Reading a minibinder interface on a PTS IIA component, one mutant at a time

A histidine on a beta strand stands out in this site, which is otherwise built from helices and loops. It belongs to the PTS system IIA component (Fru family) of Dielma fastidiosa, the target of an 89-residue minibinder. All structures and binding effects described here are computed predictions, and none has been measured.

Target sequence: MKLTDVTNEKLVMIDTEFNSKEECIDALCERLAQAGKIKNIDDFKQAVREREDLCSTYCTMEIAIPHGITSTVLSSSLCFLKNKQCFDWDGDGETPVRYLFLIAVSGDNHTGENNEHMAILSKIATLTIEDDFRAALADLKSADEFINLLNGIEKEN

Starting binder: MKKMSEEDKKIFKESEKYIKKISKLRSEGASDEEIKKEIKDLLRVLGIKDEKKIEEIVSNDLETALKILREYYAKVWAGKQLSVGIPGF

Computed backbone of the complex, before any changes:
Amino acid sequence: MKLTDVTNEKLVMIDTEFNSKEECIDALCERLAQAGKIKNIDDFKQAVREREDLCSTYCTMEIAIPHGITSTVLSSSLCFLKNKQCFDWDGDGETPVRYLFLIAVSGDNHTGENNEHMAILSKIATLTIEDDFRAALADLKSADEFINLLNGIEKEN
Amino acid sequence: MKKMSEEDKKIFKESEKYIKKISKLRSEGASDEEIKKEIKDLLRVLGIKDEKKIEEIVSNDLETALKILREYYAKVWAGKQLSVGIPGF
Repeated sequence: MKLTDVTNEKLVMIDTEFNSKEECIDALCERLAQAGKIKNIDDFKQAVREREDLCSTYCTMEIAIPHGITSTVLSSSLCFLKNKQCFDWDGDGETPVRYLFLIAVSGDNHTGENNEHMAILSKIATLTIEDDFRAALADLKSADEFINLLNGIEKEN
Repeated sequence: MKKMSEEDKKIFKESEKYIKKISKLRSEGASDEEIKKEIKDLLRVLGIKDEKKIEEIVSNDLETALKILREYYAKVWAGKQLSVGIPGF
């Protein structure tokens, strides 16, 4: 499975000025709804919030990977957001986040969705600890550049 | 639940310390041995208890050891994120 199969430039926001987890998640959920990826935005937001409350999705290196699995997701999708500044993800002064990878996963277990969910999470987590990937994120100036970055990485595999 | 979230956060916060140190050492041209010392510590933070396994990993050349480390990190993090609704196996 390729990451570029589950994202596109409409699901990417660059140079945002949000100050909280909620603002960022809300903005990306609006993108998912506008792109026809979810039926009920409030149901999806709640799924993401409930998941986050069980275990923070802070992933080190100014990155968080919030996600939700619910039947309101029509097709599994990856969103990305690069904020201009860091903000305190968990309100503890120890979880600075600038980059979000929001993952929406369909709740249909009959298609092997859990394996796809693991694959997406694992791919993102592996990339976040690579110096070259983080440098590329810091240099992003547009949504198209993010898509091109992912295409370049996946061609090498 | 709240305790588990705090414990997981500590693991990944501590992991960040080592990831940053490894990144800095590599950019400065540090020796393979110096970088491998930090790789070993990070593997321990990620929950590998078997010292023979840790030594096996770092007995590889540096780039192979780093690849294995990144795979362990990703599996541990993703596994903890996917454990919701799945028993501890």

That histidine is the target's His67. Each mutant below is made from the best design so far, called the parent, and is compared with it.

Applied to the starting binder, W77F is predicted to be detrimental to binding. The substitution shrinks an aromatic side chain in binder helix 4 and removes its indole NH. Neither version can be placed reliably on the target, so there are no contacts to explain the difference. Trp77 stays.

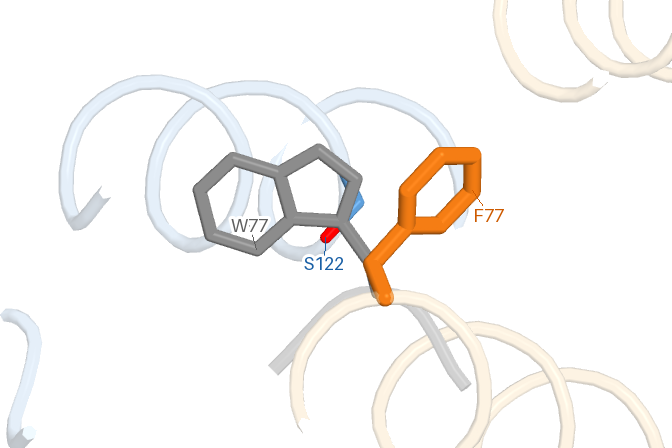
W77F near target Ser122, with the old binder laid onto the new pose, the old side chain in gray, the new one in orange and the target in blue. Each close-up shows one of several predicted models, with close polar atoms joined by dashes; a bond that most other predictions lack is treated as absent in the text.

With V84A applied, predicted binding is enhanced. The starting design has no dependable binding mode, whereas this mutant settles onto the target with Ala84, in a binder loop, against target Cys55. A methyl group may fit where branched valine is awkward, although there are no earlier contacts to compare. V84A becomes part of the parent.

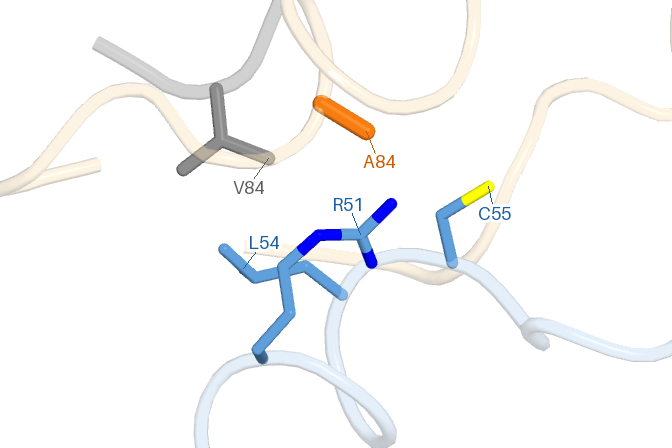
V84A with target Arg51, Leu54 and Cys55.

The double mutant S23K, L82V is modelled as a severely compromised binder. In the parent, Ser23 of helix 1 hydrogen bonds to target Asp131, and Leu82 of helix 4 rests on target His117, Met118 and Leu121. The mutant has no reliable placement. Valine may be too short for that patch, or lysine too long for the serine's spot despite its complementary charge. The two effects cannot be separated, and both substitutions are dropped.

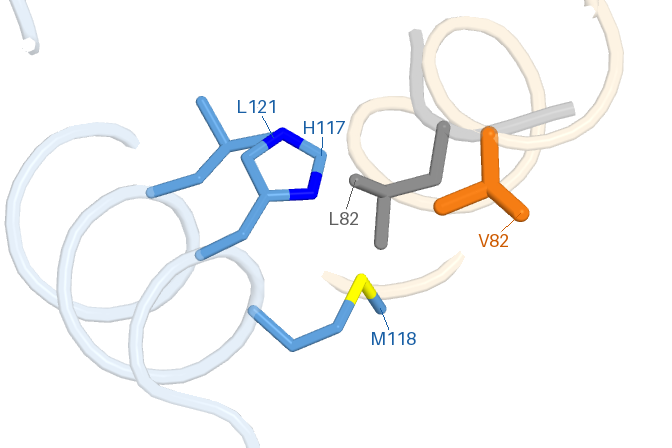
L82V with target His117, Met118 and Leu121.

With K75L, the binder is predicted to hold the target less tightly. Lys75 in binder helix 4 only grazes target Met118, while Leu75 lies against target Thr57, Cys59 and Ile65, with the binder docked differently. An extra hydrophobic side chain may encourage a competing arrangement, so more packing at one residue need not mean a better interface. Lys75 is retained.

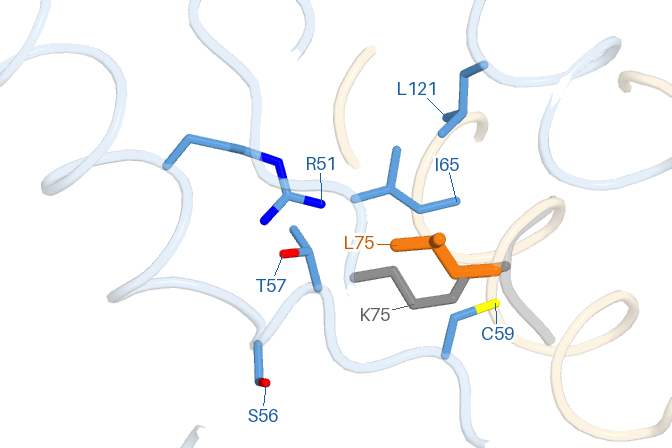
K75L with target Thr57, Cys59, Ile65 and their neighbors, the old binder laid onto the new pose.

Following R70M, the target is expected to be bound far worse than by the parent. Arg70 in binder helix 4 lies along target Ile129 and Glu130, and with methionine the docking becomes uncertain. Arginine offers both a hydrocarbon stem for the isoleucine and a positive tip near the glutamate. Methionine can imitate only the stem, which may be why it falls short. The parent keeps Arg70.

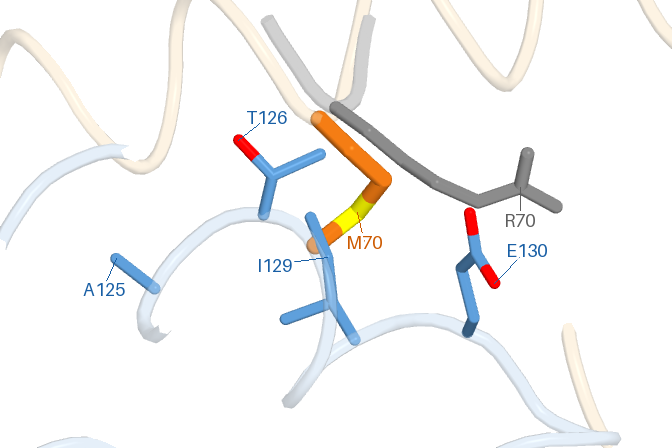
R70M laid onto the earlier design's pose, with target Ala125, Thr126, Ile129 and Glu130.

Grafting E16Q and K20I onto the parent greatly loosens its predicted grip. Both positions are in binder helix 1. Glu16 sits against target Tyr58 and Thr60 and hydrogen bonds to them and to the backbone of target Met61, while binder Lys20 leans on that methionine. The mutant loses any well-defined pose. An amide is a weaker acceptor than a carboxylate, which could undo this network, but the isoleucine may share the blame. Neither is kept.

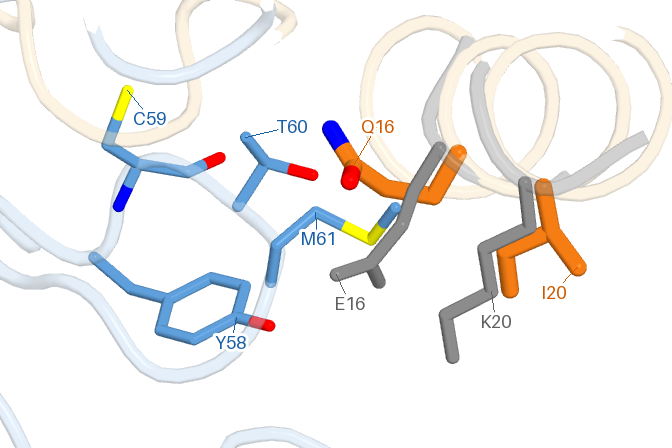
E16Q and K20I laid onto the earlier design's pose, with target Tyr58, Cys59, Thr60 and Met61.

Applied together, V76L and G79R are predicted to be highly beneficial for binding. The contacts do not explain why. Both sit in binder helix 4, where position 76 makes no consistent target contact before or after, and position 79 only brushes target Met118 either way. Binder Gln81 even loses its packing against target Thr57. Leucine and arginine favor helices more than valine and glycine do, so a steadier helix is a reasonable guess. The pair is carried forward, with no way to divide the credit.

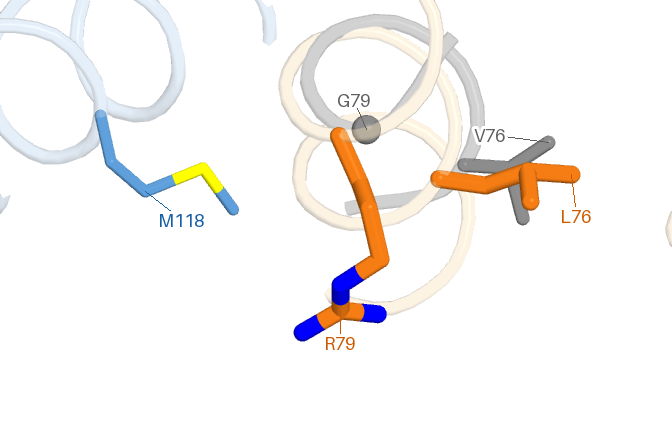
G79R and V76L with target Met118.

With S23D and G85W applied, computed binding is reduced. Binder Ser23 now hydrogen bonds to target Asp131 and Arg134. Aspartate forms a salt bridge with the arginine but also brings its negative charge close to Asp131. In the binder's loop, Gly85 scarcely reaches target Leu54, whereas Trp85 spreads over target Arg51, His67, Gly68 and Ile69. Repulsion may outweigh these gains, or the tryptophan may carry a cost of its own. The parent is unchanged.

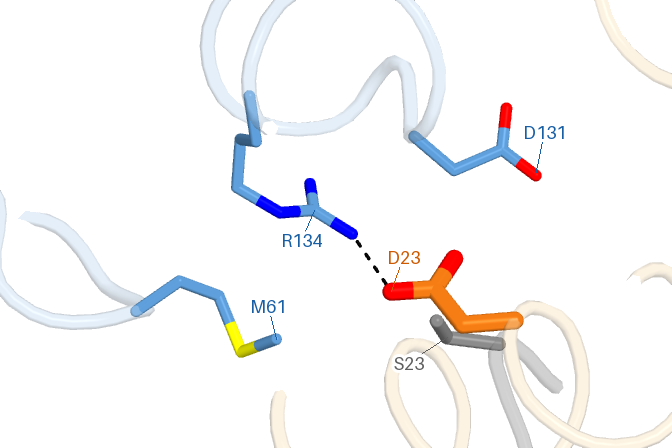
S23D with target Met61, Asp131 and Arg134.

Mutant S23Y behaves as a weaker binder in the prediction. Tyrosine lies against target Ile129 and Asp131 but gives up the serine's hydrogen bonds to target Asp131 and Arg134. This substitution tests the position alone, and it suggests that a small, neutral hydroxyl suits the spot beside those opposite charges. The lysine and aspartate mutants are consistent with that reading. Ser23 stays.

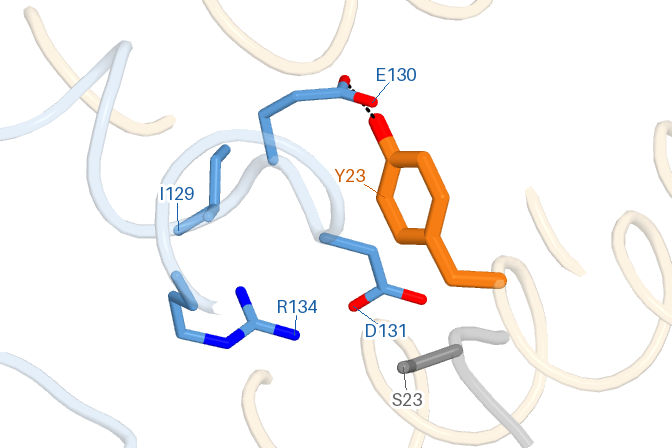
S23Y with target Ile129, Glu130, Asp131 and Arg134.

With E16D and Y73N, the modelled binder appears to bind much less tightly. The parent has the Glu16 hydrogen bonds to target Tyr58, Thr60 and Met61, and its Tyr73, in helix 4, covers target Cys59 and Ile129. No convincing complex emerges for the mutant. Aspartate preserves the charge but may lack the reach, and asparagine cannot replace an aromatic surface. Either could be responsible, and both are discarded.

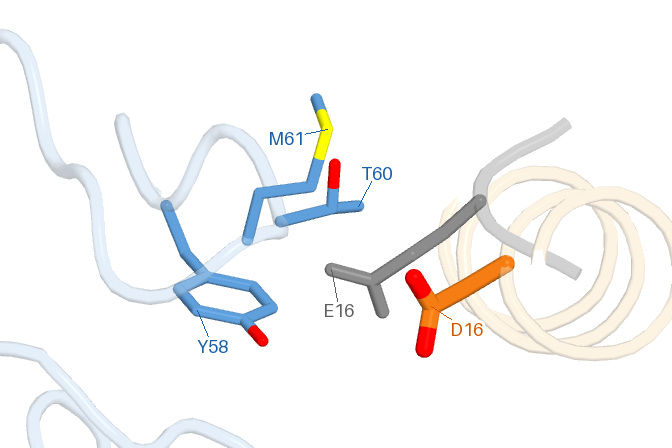
E16D with target Tyr58, Thr60 and Met61.

Following Y73K and L82I, predicted binding is far worse than the parent's. Lysine puts a charge where the binder's ring met target Cys59 and Ile129. Isoleucine moves the branch point of the side chain that fitted target His117, Met118 and Leu121. The binder can no longer be positioned with confidence. Packing plausibly matters at both places, though neither has been changed alone. Tyr73 and Leu82 remain.

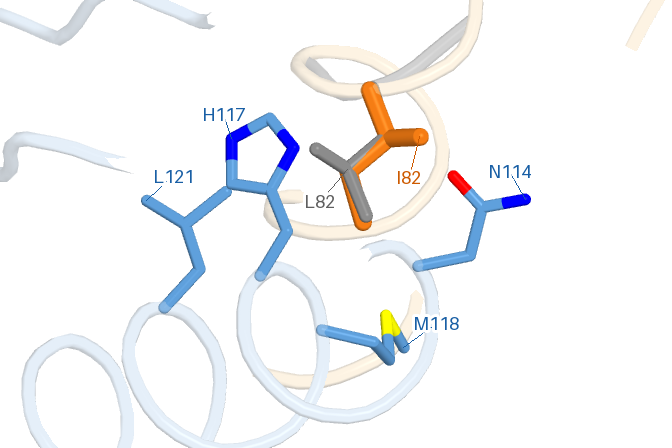
L82I with target Asn114, His117, Met118 and Leu121.

Grafting A74S onto the parent sharply weakens its computed grip. Ala74 in binder helix 4 sits against target Ala125 and Thr126. Serine keeps that packing and adds a hydrogen bond to Thr126, but binder Gln81 loses its hydrogen bond to the backbone of target Ser56. The extra oxygen may crowd a close approach between the helices and disturb the fit farther along. Serine is not adopted.

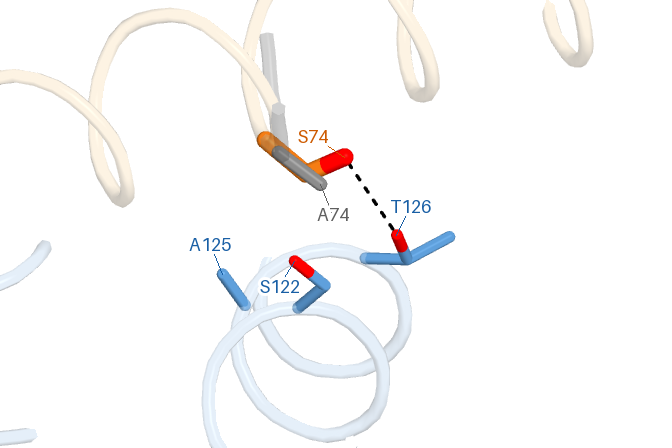
A74S with target Ser122, Ala125 and Thr126.

Applied to the same parent, A74G is predicted to be strongly beneficial. Glycine trades the alanine's packing for light contact with target Ser122, Ala125 and Thr126, and the backbone of binder Arg70 gains a hydrogen bond to target Thr126. Glycine usually costs helix stability, but here it probably lets the helices sit closer. That fits the order at this position, with glycine ahead of alanine and alanine ahead of serine. A74G joins the parent.

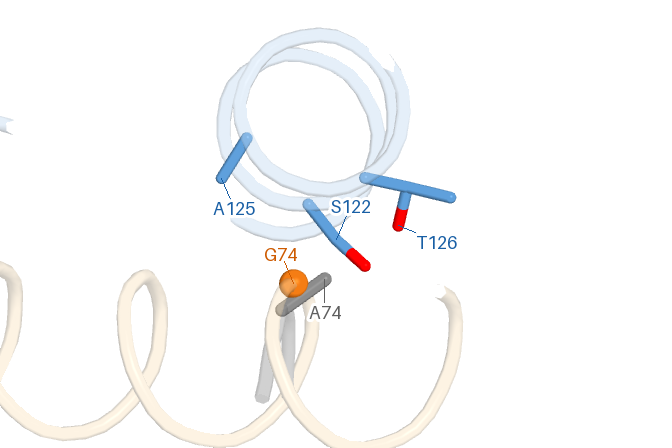
A74G with target Ser122, Ala125 and Thr126.

With I19Y applied, binding is expected to be reduced. Either side chain at this position in binder helix 1 contacts target Met61 and Ile129. With tyrosine, however, binder Glu16 loses its hydrogen bonds to target Tyr58 and the Met61 backbone. The larger ring seems to be accommodated at the expense of the polar network one turn away. Ile19 is retained.

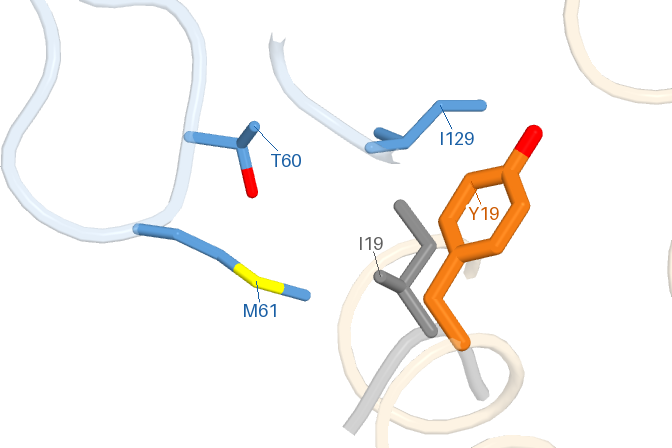
I19Y with target Thr60, Met61 and Ile129.

The double mutant E71M, W77Y is modelled as a poorer binder. Position 71 of binder helix 4 only skims target Thr126 in either form. Binder Trp77 nestles against target Cys59, Ile65 and Ala125. Tyrosine keeps these partners, adds target Leu121 and hydrogen bonds to the backbone of target Thr57, which binder Gln81 now also touches. These gains do not account for the outcome. Together with W77F, the result hints that the larger indole fits best, though E71M may contribute. Neither substitution is kept.

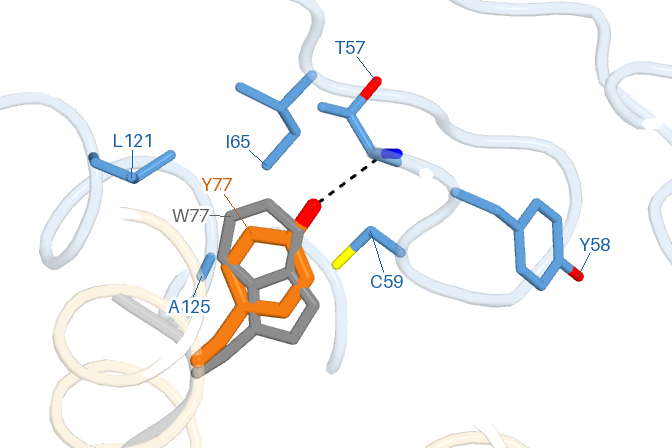
W77Y with target Thr57, Tyr58, Cys59, Ile65, Leu121 and Ala125.

With R70E and Y73F, the binder is predicted to bind far less tightly. In the parent, Arg70 engages target Thr126, Ile129 and Glu130, and Tyr73 now rests on target Ala125 and Ile129. The mutant shifts across the surface, so that Glu70 hydrogen bonds to target His117 and both new residues meet target Met118. Binder Glu16 also loses its hydrogen bond to target Thr60. Repulsion between the new glutamate and target Glu130 could drive the move, but the missing tyrosine hydroxyl may matter too. The parent stands.

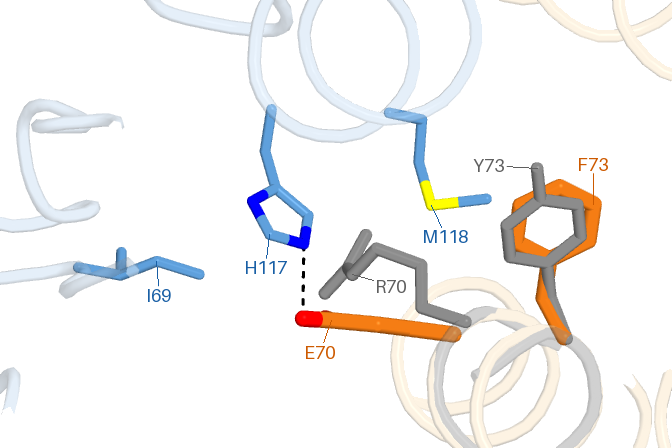
R70E and Y73F with target Ile69, His117 and Met118, the old binder laid onto the new pose.

Following K13R and F89H, the target is expected to be bound about as well as by the parent. Arginine in binder helix 1 preserves the salt bridge that Lys13 makes with target Glu94, so either positive side chain seems to serve. Position 89, at the end of the binder's tail, has no lasting target contact in either form. With no clear gain, the pair is left out.

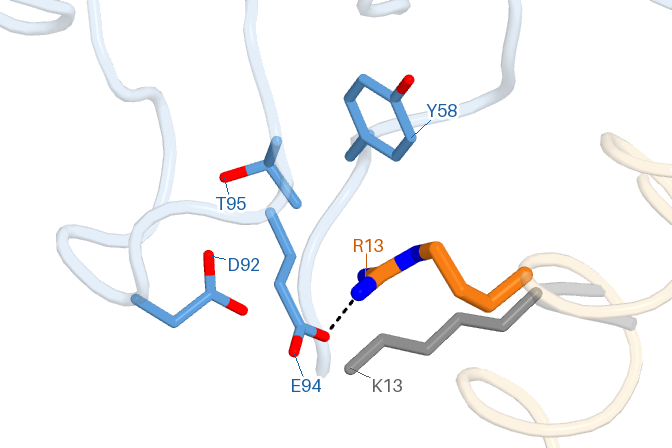
K13R with target Tyr58, Asp92, Glu94 and Thr95.

Grafting I86H onto the parent leaves its predicted grip essentially unchanged. Ile86 in the binder's loop has no regular partner, while histidine lies against target Ile69. A peripheral contact from a presumably mobile tail may repay little more than the cost of holding it still. Ile86 stays.

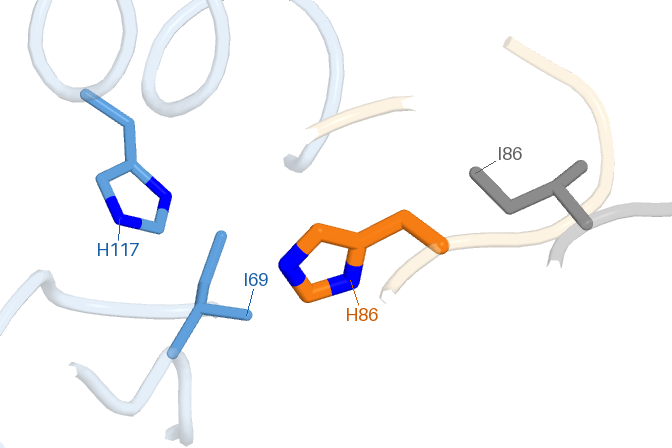
I86H with target Ile69 and His117, the old binder laid onto the new pose.

The best design overall carries A74G, V76L, G79R and V84A. It is predicted to bind far better than the starting binder, and its interface is modelled with confidence.

Final binder: MKKMSEEDKKIFKESEKYIKKISKLRSEGASDEEIKKEIKDLLRVLGIKDEKKIEEIVSNDLETALKILREYYGKLWARKQLSAGIPGF

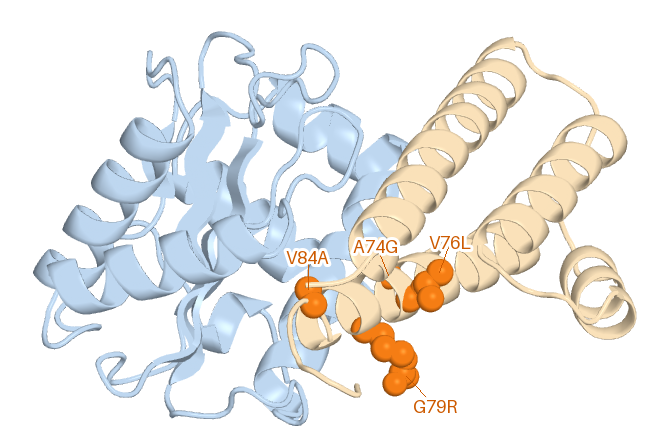
The whole final complex, with the target in pale blue, the binder in pale orange and the side chains that differ from the start as orange spheres.

The predictions favor a binder that presents two helices to this target. On helix 1, they favor a glutamate at 16 to hydrogen bond with target Tyr58, Thr60 and the Met61 backbone, and a positive side chain at 13 for target Glu94. Binder Ile19 and Lys20 pack around target Met61, while a small, neutral Ser23 and a positive Arg26 meet target Asp131.

On helix 4, they favor arginine at 70 beside target Ile129 and Glu130, tyrosine at 73 over target Ala125 and Ile129, glycine at 74, and tryptophan at 77 against target Cys59, Ile65 and Ala125. Binder Ala78 and Leu82 cover the patch around target Met118 and Leu121. Binder Gln81 hydrogen bonds to target Arg51 and the Ser56 backbone while resting on target His67. The helix-friendly pair Leu76 and Arg79 and a small Ala84 appear to support the binder from the margins.

The things to avoid, by the same predictions, are added bulk at binder positions 19, 23 and 74, loss of the arginine at 70, a smaller ring at 77 and leucine at 75. Even conservative substitutions at 16, 73 and 82 look risky, although that evidence comes only from double mutants.